# Editing a minibinder against a bacterial GNAT family N-acetyltransferase

A glutamate on a helix of the target, a bacterial GNAT family N-acetyltransferase, meets a tyrosine, an arginine and a proline of the starting 78-residue minibinder. Nearby, the target's first strand pairs with the binder's second.

Target sequence: MQIHFSQWQLRSFHPDDAPALAKYANNRNVSRNLWDKHPYPYRLADAAEWIQYAMQQEPETIFAIASATEVIGCIGMLPQSDVARLSAEVGYWLGEPFWGQGITTSALQALTEYAFTQLGMVRLFASVMEWNPASARVLEKAGYQYEGRLRKSAIKDGQIIDQWLYAMVRE

Starting binder: YKPRKIVVIDLRAAKTAKEREEAKDAVLAALKELGIKDAILIYIKDKKGNPRIIVPVFTEEEREKVREAVKELGLKEL

Co-folded model of the target and the binder:
């Protein structure tokens, strides 16, 4: 599957993505704003394991952010369960060399379009660590609305912090 | 999110991966020429494995422009 936006795409992962994925994922400026499941250092074996996991999702919910030649980041959603089964939590990261070009905002808009038109989702949401205003700005630019402060909802690097809740809701 | 207007393009007549890739590239080029702002093209298989292109747009005017371009490319709309 491919979702084209500008010169970039969201696409299915494949095994040959592992070297480029590991290269861009192995960056503390990237990992410090992500869940602890994103390791640092990030090794080739971590990339291979992630790619295998992403390729097993049905329906497909985890995508490479890619140039014409290589993966440069990752974006995906985690479908919720039970009464929340029409909602998904979104997450993303982009290799540091590609920051400041609006790529993540466009990727999130493309993912949102896919989720609402193809997967029948009604709500996409993200919880942003309070020290990551860049991610909050991405969400706002993609049309996500602020819904609240999640007090003491995360622990990262030994610090208990708040998160900011953003969501996009299908009309 | 307000639901968008869509154009759905049937790619079953494109028998090879090369033909499907060429159709995708032709539609992307048409979207650029039409000036569709923030154009998105979804290249996906349906539940039966049949390939299709989906083009969401904001307005009926944009939808009709895309439909006309698809026809001029010799592609079939669903």
């Amino acid at each position: 599957m491919q979702i084209h936006f500008s010169q970039w795409q969201l696409r299915s992962f494949h095994p040959d993505d592992a070297p480029a994925l590991a290269k861009y994922a192995n960056n503390r400026n990237v990992s410090r704003n992500l869940w602890d499941k994103h390791p640092y250092p990030y090794r080739l074996a971590d990339a291979a394991e992630w790619i295998q996991y992403a390729m097993q999702q049905e329906p497909e919910t985890i995508f490479a952010i890619a140039s014409a030649t290589e993966v440069i980041g990752c974006i995906g959603m985690l479908p919720q369960s039970d009464v929340a089964r029409l909602s998904a939590e979104v997450g993303y990261w982009l290799g540091e060399p590609f920051w400041g070009q609006g790529i993540t905002t466009s990727a999130l808009q493309a993912l949102t379009e896919y989720a609402f038109t193809q997967l029948g989702m009604v709500r996409l949401f993200a919880s942003v660590m309070e020290w990551n205003p860049a991610s909050a700005r991405v969400l706002e630019k993609a049309g996500y609305q602020y819904e609240g402060r999640l007090r003491k909802s995360a622990i990262k690097d030994g610090q208990i912090i708040d998160q900011w809740l953003y969501a996009m809701v299908r009309e | 999110y307000k639901p968008r207007k869509i154009v759905v393009i049937d790619l079953r007549a494109a028998k090879t991966a090369k033909e499907r890739e060429e159709a995708k590239d032709a539609v992307l080029a048409a979207l650029k020429e039409l000036g569709i702002k923030d154009a998105i093209l979804i290249y996906i298989k349906d539940k039966k494995g049949n390939p299709r292109i989906i083009v969401p747009v904001f307005t009926e005017e944009e939808r009709e422009k895309v439909r006309e371009a698809v026809k001029e490319l010799g592609l079939k709309e669903l």

Every structure and binding effect described here is predicted by computation, not measured. Residues belong to the binder unless marked as the target's. Each step edits the working design, the best so far, and is compared with it.

## Step 1: Tyr43 to Phe

Problem: Tyr43, on the second strand, rests against target Gln2 and shares a backbone hydrogen bond with it. What does removing its hydroxyl do?

Solution: Computed binding holds level, so Tyr stays. Phe keeps both contacts, suggesting that the hydroxyl adds little.

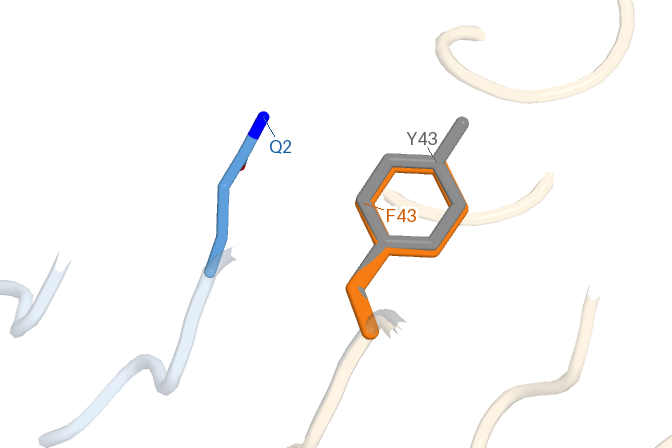
Tyr43 to Phe beside target Gln2, with the old side chain gray, the new orange and the target blue. Here and below, any dashes link polar atoms that lie close in one sampled model; the text goes by what most predictions agree on, which may be fewer bonds.

## Step 2: Tyr43 to Leu

Problem: How does a smaller, aliphatic side chain fare in place of the ring against target Gln2?

Solution: Computed binding goes up, and Leu43 joins the working design. Its contacts match those of Tyr, but Tyr1 now reaches target Thr112 and Ile6 target Thr117, while Lys24 and Pro56 lose contacts. The benefit may come from the interface resettling.

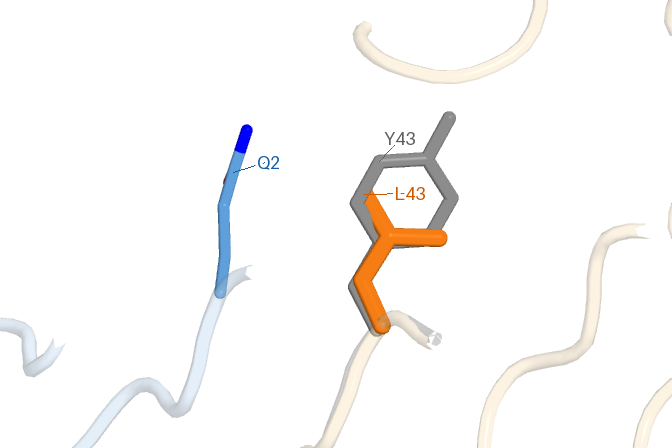
Tyr43 to Leu beside target Gln2.

## Step 3: Tyr1 to Asp

Problem: Tyr1, in the terminal loop, lies against target Thr112, Glu113, Phe116, Met168 and Arg170. It hydrogen-bonds to that glutamate and, backbone to backbone, to target Val169 and Glu171. Can Asp serve here?

Solution: Computed binding goes down sharply, and Tyr remains. Asp touches only target Glu171. A short, negative side chain probably suits neither the hydrophobic patch nor the neighboring glutamates.

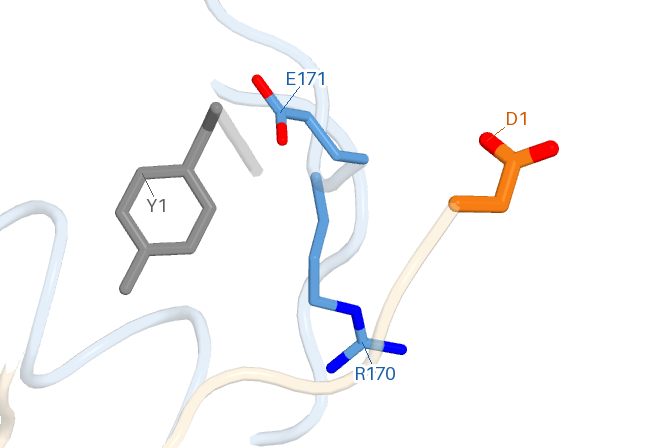
Tyr1 to Asp near target Arg170 and Glu171, with the old binder laid onto the new pose.

## Step 4: Ile44 to Met

Problem: Ile44, on the second strand, touches only target Met1. What follows from a longer, unbranched side chain?

Solution: The edit sends computed binding up and is kept. Met44 contacts target Met1, Tyr114 and Gln118, so its flexibility and reach plausibly let it bridge the target's terminus and helix.

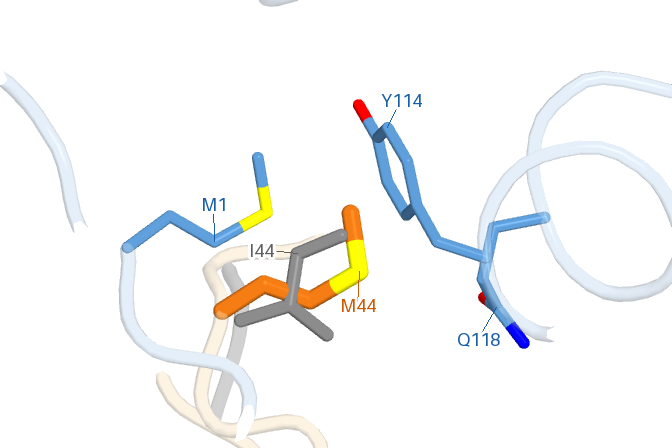
Ile44 to Met among target Met1, Tyr114 and Gln118.

## Step 5: Tyr1 to Met and Leu43 to Phe

Problem: Tyr1 covers the patch around target Phe116, and Leu43 pairs with target Gln2. What happens when both change?

Solution: Computed binding barely moves, and neither edit is retained. Met keeps the backbone bonds and touches target Thr112, Phe116 and Met168, while Phe preserves the strand pairing. Met may be an adequate hydrophobic substitute, though the edits could offset each other.

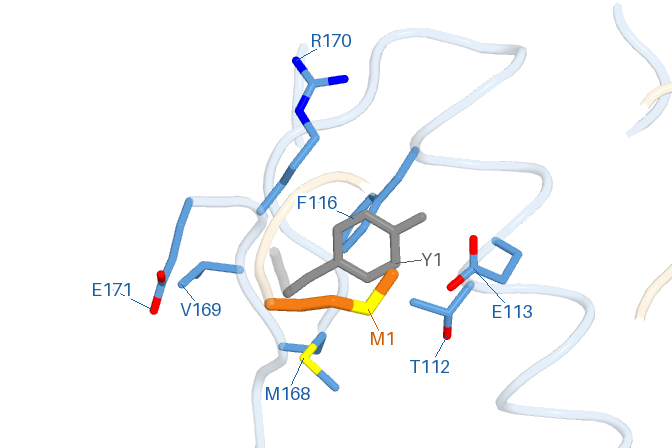
Tyr1 to Met near target Glu113, Phe116 and Met168.

## Step 6: Ile42 to Phe

Problem: Ile42, on the second strand, nestles against target Ile3 and Tyr114. How does an aromatic ring do there?

Solution: Computed binding goes down, so Ile stays. Phe adds target Glu113 and Gln118, but Tyr1, Ile6 and Ile40 lose contacts along the same helix. Its bulk may push these neighbors away.

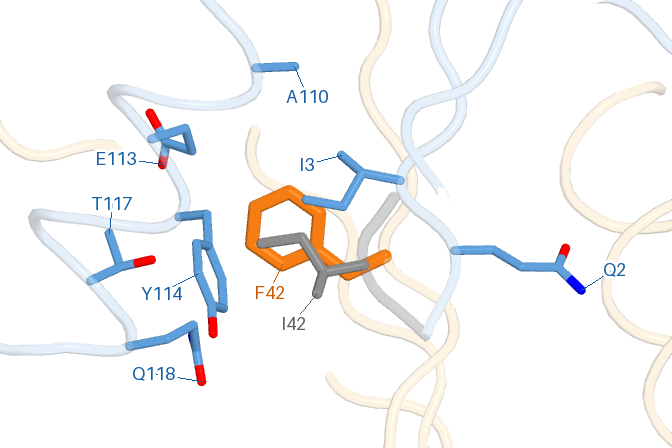
Ile42 to Phe among target Ile3, Glu113, Tyr114 and Gln118.

## Step 7: Ile40 to Lys and Leu43 to Ile

Problem: On the same strand, Ile40 touches target Ala110 and Glu113, and Leu43 target Gln2. What comes of adding a charge and moving a branch?

Solution: Computed binding goes far down, and both edits are dropped. Lys additionally reaches target Phe5 and Gln109, and Ile43 keeps the pairing, but Arg4 and Leu41 lose packing. Partly burying a charge or branching near the backbone could be responsible; the step cannot separate them.

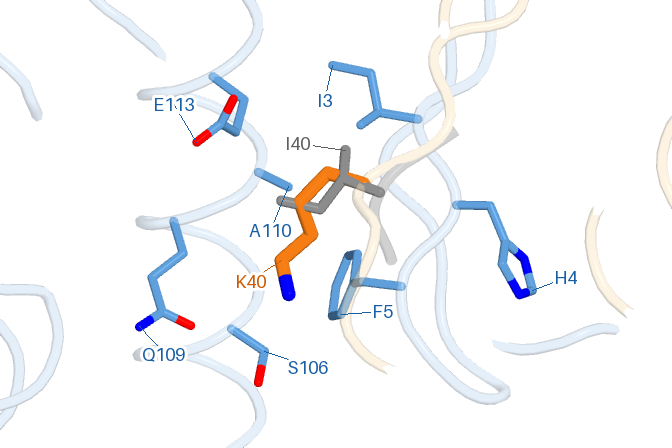
Ile40 to Lys near target Phe5, Gln109, Ala110 and Glu113.

## Step 8: Ile6 to Lys and Pro56 to Ala

Problem: Ile6, on the first strand, contacts target Thr117. Pro56, on the third, grazes target Glu113 and Thr117. What does replacing both do?

Solution: Computed binding goes up, and the working design takes both. Ala56 settles against target Glu113, while Lys6 has no lasting partner, and Tyr1 and Met44 shed some contacts. Removing proline may ease the strand, but neither edit can be credited alone.

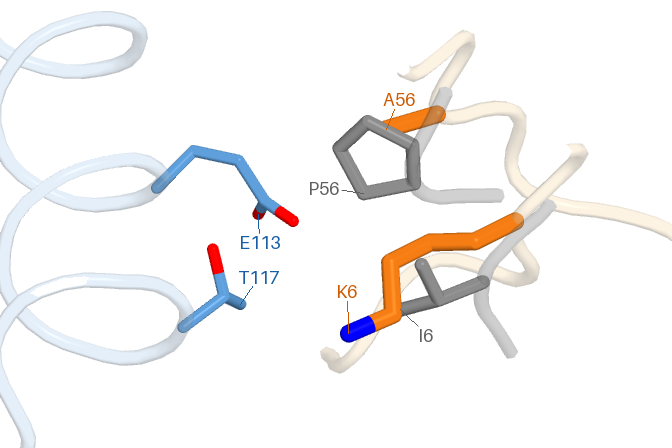
Pro56 to Ala and Ile6 to Lys near target Glu113 and Thr117.

## Step 9: Leu41 to Phe

Problem: Leu41, on the second strand, leans on target His4, and their backbones hydrogen-bond. Does a ring suit this spot?

Solution: With Phe, computed binding goes down steeply, so Leu remains. Both contacts survive, but Lys24 loses target His4, Ile40 loses target Ala110, and Arg52 loses its hydrogen bond to target Gln118. Crowding is a plausible cause.

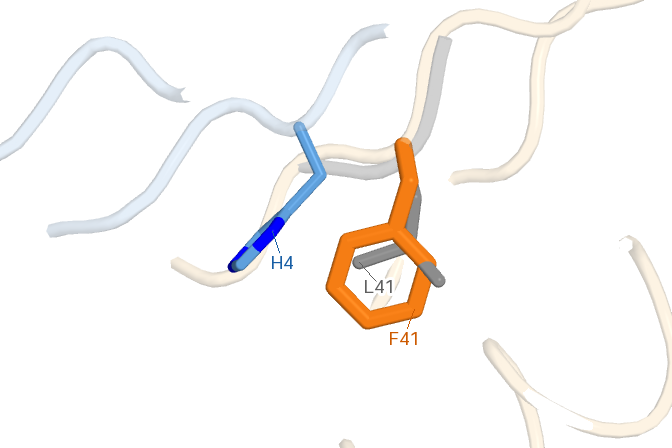
Leu41 to Phe beside target His4.

## Step 10: Lys5 to Glu

Problem: Lys5, on the first strand, makes no persistent target contact. Does reversing its charge matter?

Solution: Computed binding is essentially unchanged, and Lys stays. The Arg52 bond to target Gln118 is lost, but Glu also finds no partner, which probably explains the tolerance.

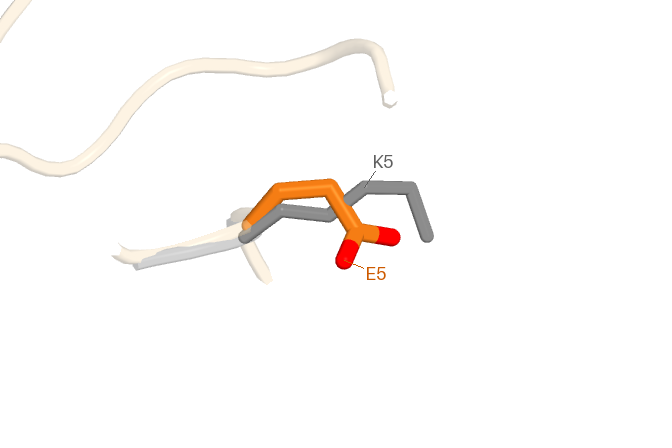
Lys5 to Glu, with no target residue close enough to draw.

## Step 11: Glu21 to His and Ile42 to Val

Problem: Glu21, on the first helix, hydrogen-bonds to target Gln2, while Ile42 touches target Ile3 and Tyr114. How does this pair of edits fare?

Solution: Computed binding goes down a long way, and neither is kept. His only brushes target Gln2, and Val falls short of target Tyr114. Either loss could matter, as could contacts lost by Arg52 and Ala56.

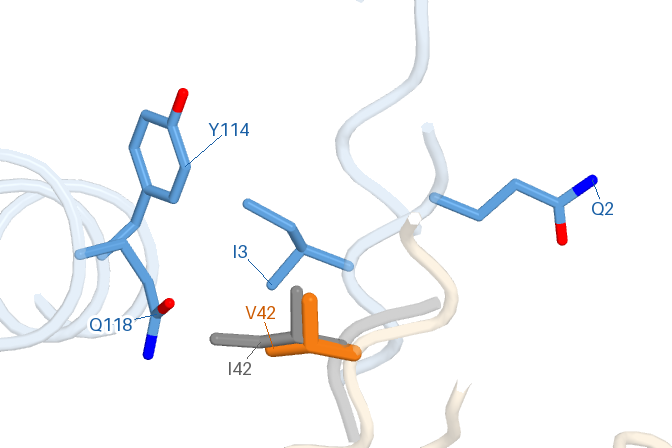
Ile42 to Val near target Ile3 and Tyr114.

## Step 12: Leu43 to Thr

Problem: Leu43 lies along target Gln2. What does a small polar side chain do beside this polar partner?

Solution: Thr drives computed binding far down and is discarded. It keeps the pairing and adds a hydrogen bond to the backbone of target Gln2, but the packing disappears, along with Glu21's bond to that residue. Nonpolar cover seems worth more than the new bond.

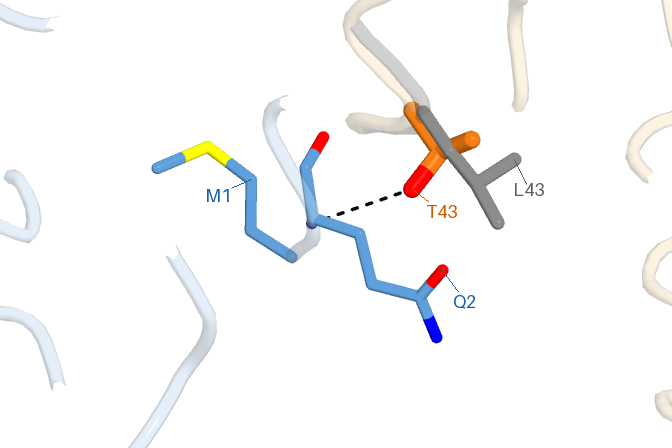
Leu43 to Thr beside target Met1 and Gln2.

## Step 13: Ala39 to Tyr

Problem: Ala39, in the loop before the second strand, scarcely reaches target His4 and Phe5. What does a large ring change?

Solution: Computed binding stays about level, so Ala remains. Tyr rests on both residues, a gain perhaps offset by losing the Arg52 bond to target Gln118.

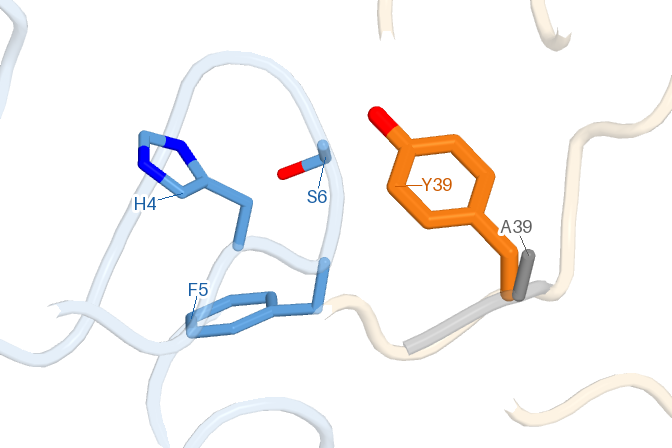
Ala39 to Tyr near target His4, Phe5 and Ser6.

## Step 14: Leu41 to Thr

Problem: Leu41 meets target His4 through both backbone and side chain. What if it becomes smaller and polar?

Solution: There is no clear change in computed binding, and Leu stays. Thr keeps only the backbone bond, suggesting that this position tolerates lost packing better than added bulk.

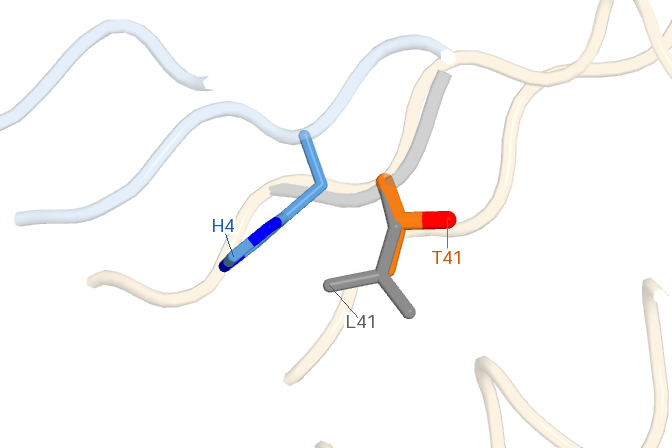
Leu41 to Thr beside target His4.

## Step 15: Ile54 to Leu

Problem: Ile54, on the third strand, skims target Gln118. Does its isomer behave differently?

Solution: Computed binding goes down, so Ile is retained. Leu likewise skims that residue, and Lys6 gains contact with target Thr117. These contacts do not explain the decline.

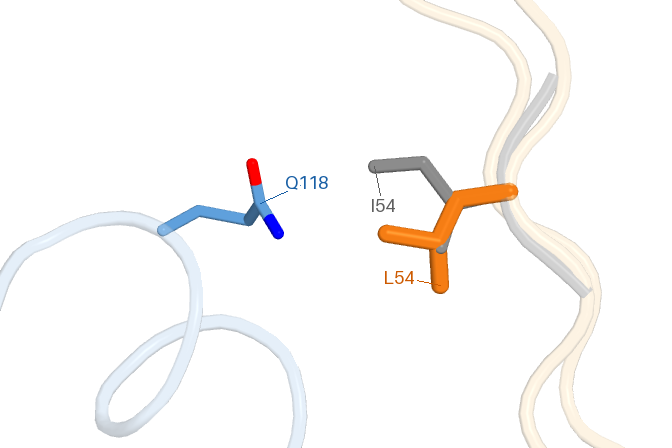
Ile54 to Leu near target Gln118.

## Step 16: Ile42 to Arg

Problem: Ile42 sits against target Ile3 and Tyr114. How does a long, charged side chain compare?

Solution: Computed binding goes down heavily, and Ile stays. Arg keeps target Ile3 and hydrogen-bonds to target Thr117 but loses target Tyr114, while Arg52 and Ala56 also lose contacts. Given the Phe and Val results, this spot appears to prefer a hydrophobic side chain of Ile's size.

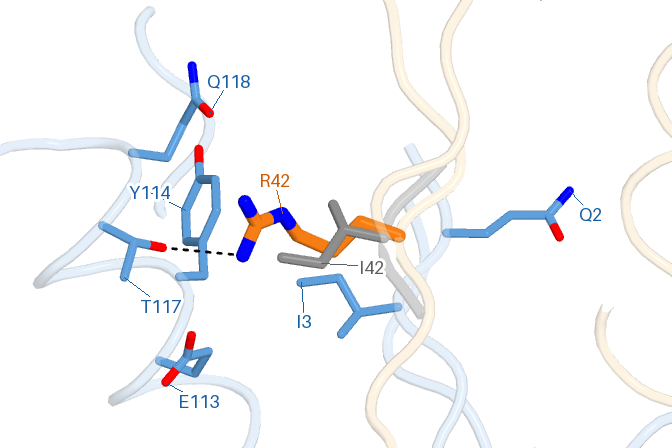
Ile42 to Arg among target Ile3, Tyr114 and Thr117.

## What this target wants from a binder

The best design comes from step 8 and carries Ile6 to Lys, Tyr43 to Leu, Ile44 to Met and Pro56 to Ala. Its computed binding is far above that of the start, and its interface is confidently predicted.

Final binder: YKPRKKVVIDLRAAKTAKEREEAKDAVLAALKELGIKDAILILMKDKKGNPRIIVAVFTEEEREKVREAVKELGLKEL

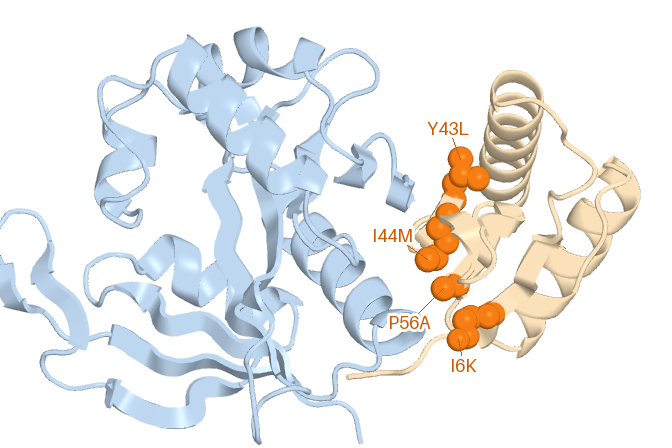
The final complex, with the target pale blue, the binder pale orange and the changed side chains as orange spheres.

The predictions favor a hydrophobic strand whose backbone pairs with target His4 and Gln2 through positions 41 and 43. Position 41 accepts Leu or Thr, while 43 does best with Leu. Ile40 and Ile42 meet the target's helix, and flexible Met44 spans target Met1 and Gln118. Tyr1 covers target Phe116 and Met168 and joins Arg4, which forms a salt bridge, and Ala56 around target Glu113. Glu21 and Lys24 hydrogen-bond to target Gln2, and Arg52 to target Gln118.

The predictions disfavor Asp at 1, Phe at 41 or 42, Arg at 42, Thr at 43 and Leu at 54. Lys40 with Ile43, and His21 with Val42, are disfavored as pairs. Overall, they favor side chains that fit without disturbing their neighbors over those that merely touch more of the target.